# Mutations in a nanobody designed against a Niallia monooxygenase

The target is an antibiotic biosynthesis monooxygenase from Niallia.

Target sequence: MIIQLVENTVKPGKKEEYIKNAKEFCKANKENVDGCLGAYVLTDSEKEDSVYIVNVWESQERMGSEKAGGIFLKHKASLKPYFVKNETTLLELV

Starting nanobody, numbered sequentially rather than by an antibody scheme: QVQLVESGGGLVQVGGSLRLSCVVSGSVDGRYPMGWYRQAPGKRREMVADISYGGSAKYAGSVKGRFTISRDNAKKTSYLQMNNVKPEDTGVYYCRLVGWALYWGQGTQVTVSS

Computed backbone of the complex, before any changes:
């Protein structure tokens, strides 16, 4: 089980729009991609401009599937204009 | 459009050394982990090494102490230094990058000969 943790620093004044679009992306993953075990949008109480997108994948094969890639490409235009930087971390459940 | 291009594969003698490189071209948003995977004939693709954006490395047990992963973020490049190679290291080596999507290179062949 793999956790894809993406911390996004959003542009000033764009946080609510980003969260709305990020929730649509997470819903699309969870409803349409076999092996997506969960998808969440999180905020950080101490970092006003941060929004996290967390995807939980059954495996790296599932995360790299054609379907998963297609869902990201469909939502990329609604996410990319709103953040100034992001960082991806992969975590494994032990 | 993101492309990962591996180089440095080829023939290497048992006990020898080889250095693989993976250059990322195109626009990749953010900071991303990279890694190296390999596939021997008739086997599944397996992890060899992973490296975080900040340089923290993880290795498969079969290569620990022999292989070293590194990266140069300014050059958008990951390296796999393969030392003391064994016949079981033979296979196609793939570079992998994880951002919003998962990206793979086309692979580079490594053949370990006696």
């Amino acid at each position: 089980m793999i956790i894809q943790l993406v911390e996004n620093t959003v542009k000033p004044g764009k946080k609510e729009e980003y969260i709305k679009n990020a929730k649509e992306f997470c819903k699309a993953n969870k409803e349409n991609v076999d092996g997506c075990l969960g998808a969440y949008v999180l905020t950080d109480s101490e970092k006003e401009d941060s929004v996290y997108i967390v995807n939980v994948w059954e495996s790296q094969e599932r995360m790299g599937s054609e379907k998963a890639g297609g869902i990201f490409l469909k939502h990329k235009a609604s996410l990319k204009p709103y953040f100034v930087k992001n960082e991806t971390t992969l975590l494994e459940l032990v | 459009q993101v492309q990962l291009v591996e180089s440095g594969g080829g023939l290497v003698q048992v006990g020898g050394s080889l250095r693989l490189s993976c250059v990322v071209s195109g626009s990749v948003d953010g900071r991303y982990p990279m890694g190296w995977y390999r596939q021997a004939p008739g086997k599944r693709r397996e992890m060899v090494a992973d490296i975080s954006y900040g340089g923290s490395a993880k290795y498969a047990g079969s290569v620990k102490g022999r292989f070293t992963i590194s990266r140069d973020n300014a050059k958008k490049t990951s390296y796999l230094q393969m030392n003391n190679v064994k016949p079981e290291d033979t296979g196609v080596y793939y570079c992998r990058l994880v951002g919003w999507a998962l990206y793979w290179g086309q692979g580079t062949q490594v053949t370990v000969s006696s």

All structures and all changes in binding described here are computational predictions, and none has been checked by experiment.

## 1. R31G+V98E+L102S

This variant is predicted to bind worse than the starting design. In the original nanobody, Arg31 of CDR1 forms backbone hydrogen bonds with target Asn86 and Thr88 and lies against Glu87. In CDR3, Val98 touches target Met63 and Leu90, and Leu102 touches Met63 and Gly64. The variant cannot be placed reliably on the target. A more flexible CDR1 and polar groups at nonpolar contacts are both plausible causes.

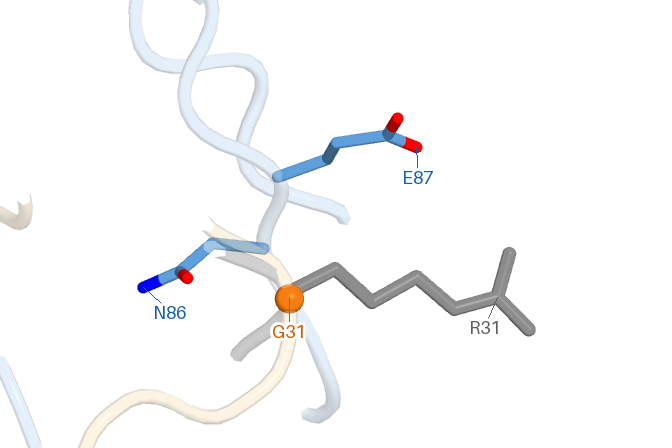
R31G near target Asn86 and Glu87, with the variant laid onto the earlier pose; close-ups show old side chains in gray, new ones in orange and target residues in blue. These views use one predicted model apiece and draw its polar contacts as dashes; the description keeps to bonds found in a majority of the models.

## 2. P33G

With P33G alone, computed binding goes down. Pro33 in CDR1 rests against target Thr88, whereas the glycine variant has no dependable pose. Proline probably both supplies a contact surface and restrains the backbone near Arg31, and glycine does neither.

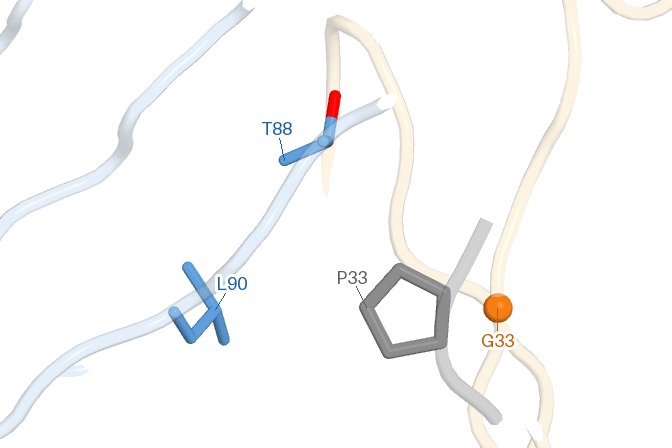
P33G beside target Thr88 and Leu90.

## 3. W100Y+L102M+Y103R

These CDR3 mutations together underperform in silico. Trp100 originally sits among target Val6, Phe25, Ile53, Phe72 and Leu79, while Leu102 covers Met63 and Gly64, and Tyr103 has no stable contact. The variant's binding mode is uncertain. Tyrosine may fill the hydrophobic pocket less well than tryptophan, although its effect is not isolated.

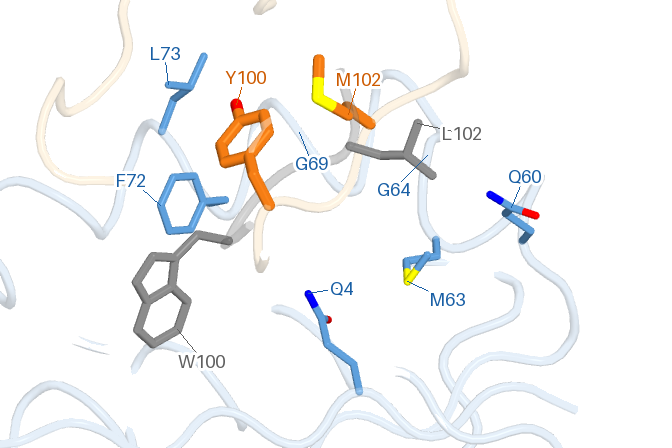
W100Y and L102M with target residues including Gln4, Met63, Gly64 and Phe72.

## 4. L102V

Predicted affinity is higher with L102V, which is carried forward. Valine meets the same helical target residues as leucine, Met63 and Gly64, but the contacts around it change. Binder Val98 now reaches target Gln4 and Thr88, and Trp100 gains a hydrogen bond to Asn8 while leaving Phe25 and Ile53. Binder Asp29 loses its packing against target Lys80. The shorter side chain may let CDR3 settle more favorably.

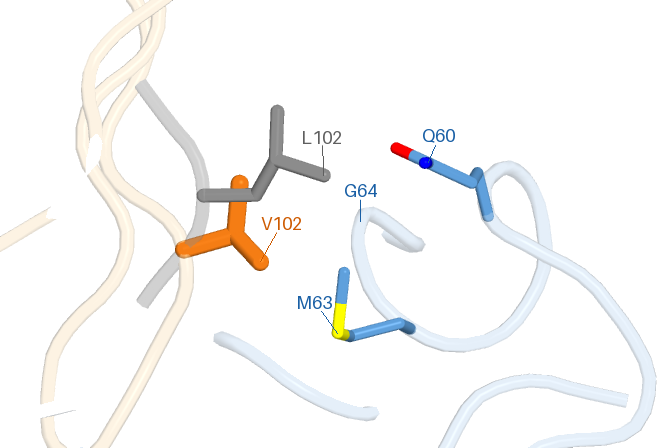
L102V beside target Gln60, Met63 and Gly64.

## 5. K58N+V98S+V102E

This combination ranks far lower than the best design so far and yields no trustworthy pose. It removes the CDR2 lysine that forms a salt bridge with target Glu92, along with both CDR3 valines that touch target Met63. Serine and glutamate are likely poor substitutes on that nonpolar surface, but the three effects cannot be separated.

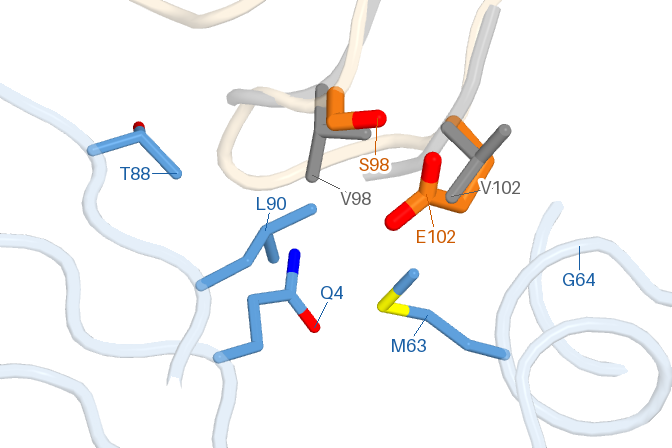
V98S and V102E, laid onto the earlier pose, near target Gln4, Met63, Gly64, Thr88 and Leu90.

## 6. G54R

The G54R variant is predicted to bind better and becomes the best design so far. Gly54 in CDR2 has no steady partner, whereas arginine is long enough to form a salt bridge with target Glu87. Binder Arg31 now pairs with the same glutamate. This charge complementarity appears to outweigh the loss of a hydrogen bond between framework Tyr37 and target Gln60.

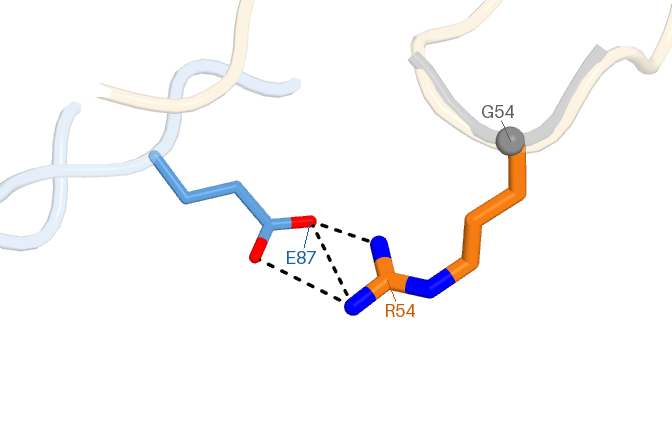
G54R and target Glu87.

## 7. V98T+W100I+V102I

Computed binding falls sharply with these CDR3 mutations. Thr98 retains target Met63 and Leu90 but loses Gln4 and Thr88, and Ile102 keeps the contacts of valine. Ile100 preserves a backbone hydrogen bond to target Gln4, still touches Val6 and Phe72, and picks up Phe25. However, it gives up tryptophan's contacts with Leu79, Lys80 and Phe83 and the hydrogen bond to Asn8.

A new hydrogen bond from binder Tyr32 to target Asn86 does not compensate. An underfilled pocket around position 100 is a reasonable explanation, though the other mutations may contribute.

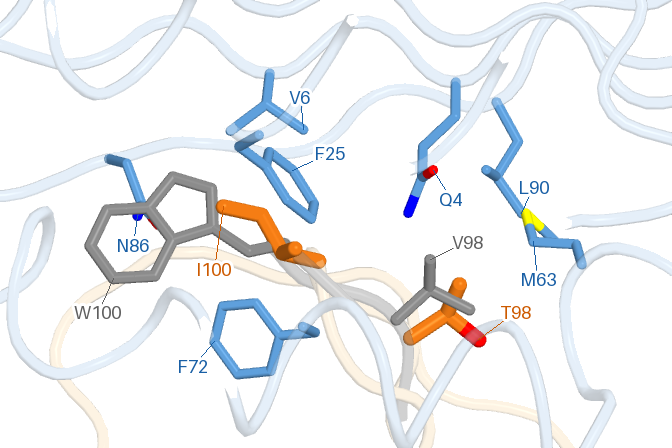
W100I and V98T with target residues including Val6, Phe25, Met63, Phe72 and Leu90.

## 8. Y103I

Y103I outperforms the best design so far in silico and is retained. Tyr103 in CDR3 only grazes target Phe72, and isoleucine has no lasting contact at all. Elsewhere, binder Tyr37 recovers its hydrogen bond to target Gln60. The benefit seems indirect, since the contacts at position 103 do not explain it.

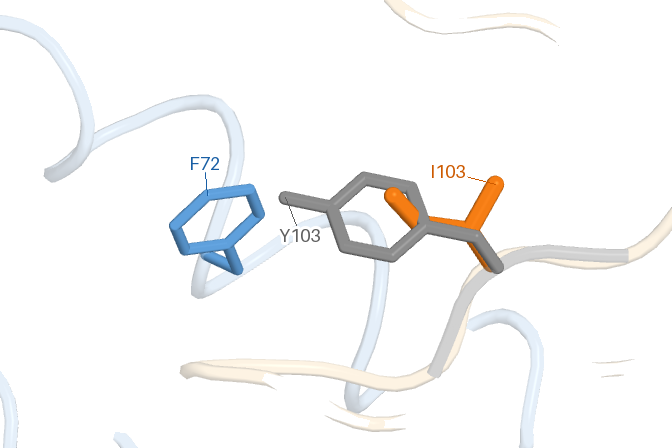
Y103I near target Phe72.

## 9. A101L

Predicted affinity is essentially unchanged by A101L, and the mutation is not kept at this stage. Ala101 in CDR3 touches target Phe72, and leucine extends that contact along the helix to Gly69. Binder Trp100 gains target Ile53 but loses its backbone hydrogen bond to Gln4, while Val98 withdraws from Gln4 and Thr88. The gains and losses may simply cancel.

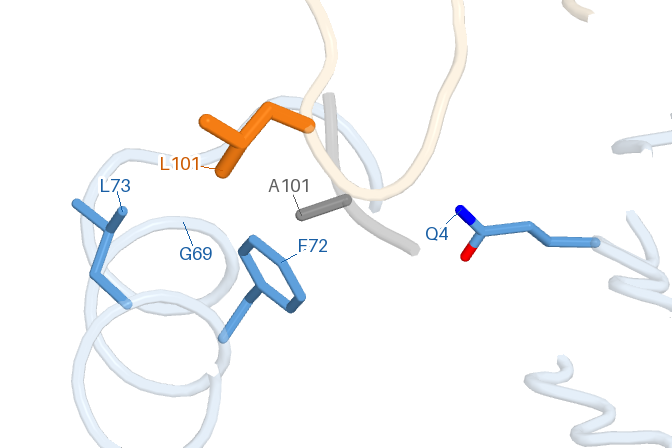
A101L with target Gln4, Gly69, Phe72 and Leu73.

## 10. D29I

The D29I variant ranks about level with the best design so far and is set aside. Asp29 in CDR1 lies against Phe83 in a target loop. Isoleucine keeps this contact and adds Lys85. That a charged and a hydrophobic residue perform alike suggests little selectivity here.

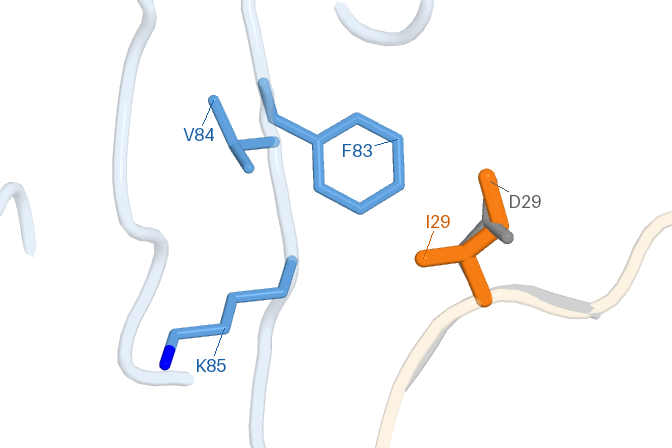
D29I beside target Phe83, Val84 and Lys85.

## 11. R31F+P33S+R54S

This variant is predicted to bind much worse, and its position on the target is unresolved. It removes both arginines that pair with target Glu87, as well as the proline that by now contacts Thr88 and Leu90. Neither phenylalanine nor serine can form a salt bridge. The result fits an important role for this target strand without showing which mutation costs most.

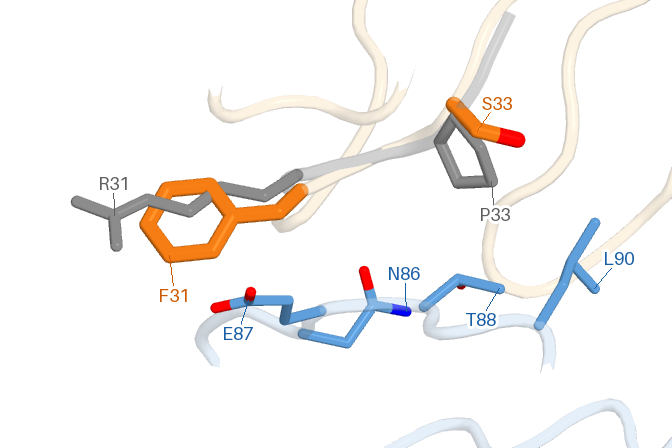
R31F and P33S, laid onto the earlier pose, along target Asn86, Glu87, Thr88 and Leu90.

## 12. G30N+G99N+V102S

These mutations underperform heavily in silico and leave no convincing model of the complex. Beforehand, binder Gly30 brushes target Asn86, Gly99 forms a backbone hydrogen bond to Gln4, and Val102 covers Met63 and Gly64. Replacing the glycines could alter the loops, and serine offers less nonpolar surface than valine. Every variant with serine or glutamate at 102 has ranked lower, though always with other mutations present.

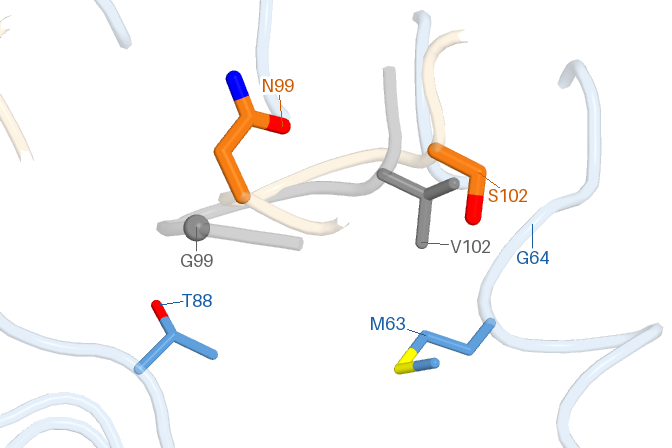
G99N and V102S near target Met63, Gly64 and Thr88.

## 13. G99D+A101L+I103Y

Computed binding goes up, and all three CDR3 mutations are carried forward. Asp99 preserves the backbone hydrogen bond to target Gln4, so glycine is not required for it. Leu101 again spans target Gly69 and Phe72, and the restored Tyr103 makes no steady contact. Binder Trp100 regains target Phe25 and Ile53, and Tyr37 lies more closely against Gln60. As with A101L alone, Val98 leaves Gln4 and Thr88, and Trp100 loses its backbone bond to Gln4.

On its own, A101L is neutral, and isoleucine previously outranked tyrosine at 103. Asp99 is therefore a candidate for the gain, but it is not tested alone and the mutations may act jointly.

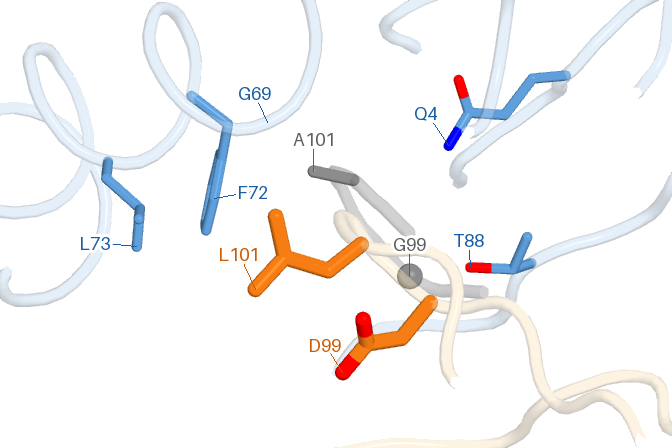
A101L and G99D with target Gln4, Gly69, Phe72, Leu73 and Thr88.

## 14. D29V+Y32W+D50E

Predicted affinity is much lower for this variant. In CDR1, Val29 turns a marginal contact with target Phe83 into a firmer one, and Trp32 skims Asn86 where tyrosine skimmed Thr88. In CDR2, Glu50 forms a hydrogen bond to target Gln60 that aspartate did not. Meanwhile, binder Tyr37 loses its packing against Gln60, and Arg31 comes close to target Lys85. Repulsion between these positive charges and disturbance around Gln60 may outweigh the added contacts.

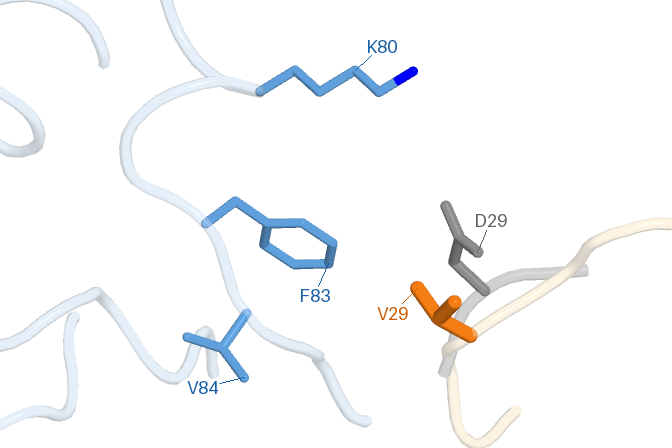
D29V near target Lys80, Phe83 and Val84.

## 15. K58M

K58M leaves computed binding about the same and is not adopted. In the best design so far, Lys58 in CDR2 has only a glancing contact with target Leu90 and Glu92, and methionine has no stable partner. The earlier salt bridge is already absent, which probably explains why the charge is dispensable.

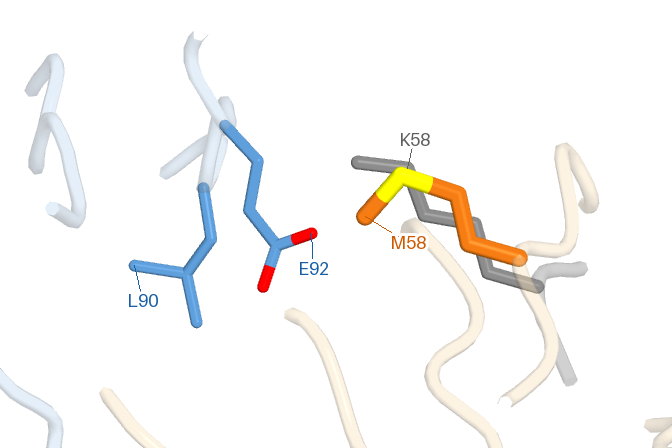
K58M near target Leu90 and Glu92.

## 16. R96Y

The R96Y variant ranks lower and is discarded. Arg96, at the base of CDR3, hydrogen bonds to target Gln60, whereas tyrosine only rests against it. The glutamine's polar side chain appears better served by a flexible hydrogen bond donor than by an aromatic ring.

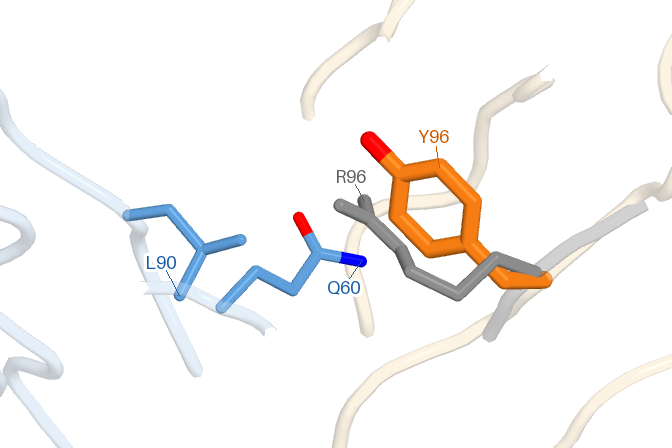
R96Y with target Gln60 and Leu90.

## What the predictions favor

The best design overall is variant 13, which differs from the start by G54R+G99D+A101L+L102V. It is predicted to bind far better than the starting nanobody, and its interface is modelled with confidence.

Final sequence: QVQLVESGGGLVQVGGSLRLSCVVSGSVDGRYPMGWYRQAPGKRREMVADISYRGSAKYAGSVKGRFTISRDNAKKTSYLQMNNVKPEDTGVYYCRLVDWLVYWGQGTQVTVSS

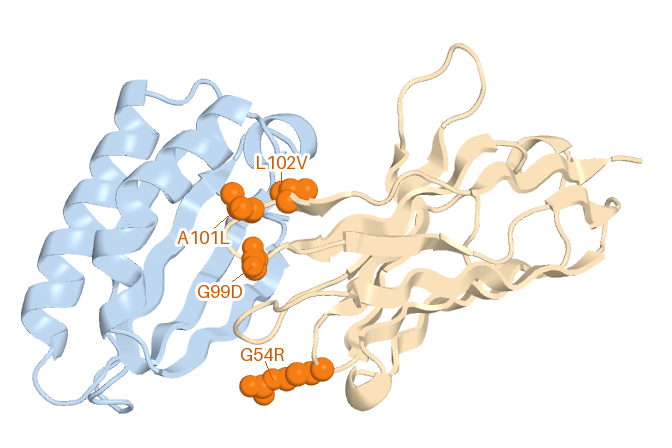
The final complex, with the target in pale blue, the nanobody in pale orange and side chains that differ from the start as orange spheres.

The predictions favor a large aromatic side chain, binder Trp100, in the pocket formed by target Val6, Asn8, Phe25, Ile53 and Phe72. Around it, compact nonpolar valines at binder positions 98 and 102 suit target Met63 and the nearby Leu90 and Gly64. Position 101 accepts alanine or leucine against Phe72, and position 99 contributes a backbone hydrogen bond to Gln4.

Along the target strand from Asn86 to Leu90, the favored binder offers backbone hydrogen bonds from Arg31, positive charge from Arg31 and Arg54 toward Glu87, and a rigid Pro33 against Thr88 and Leu90. Target Gln60 is well matched by hydrogen bonds from binder Arg96 and Tyr37. Binder positions 29 and 58 appear more tolerant.

The clearest changes to avoid are glycine at binder position 33 and tyrosine at 96, each unfavorable on its own. Combined mutations also argue, less directly, against shrinking Trp100, making positions 98 and 102 polar, removing the arginines that face target Glu87, or bringing positive charge close to target Lys85.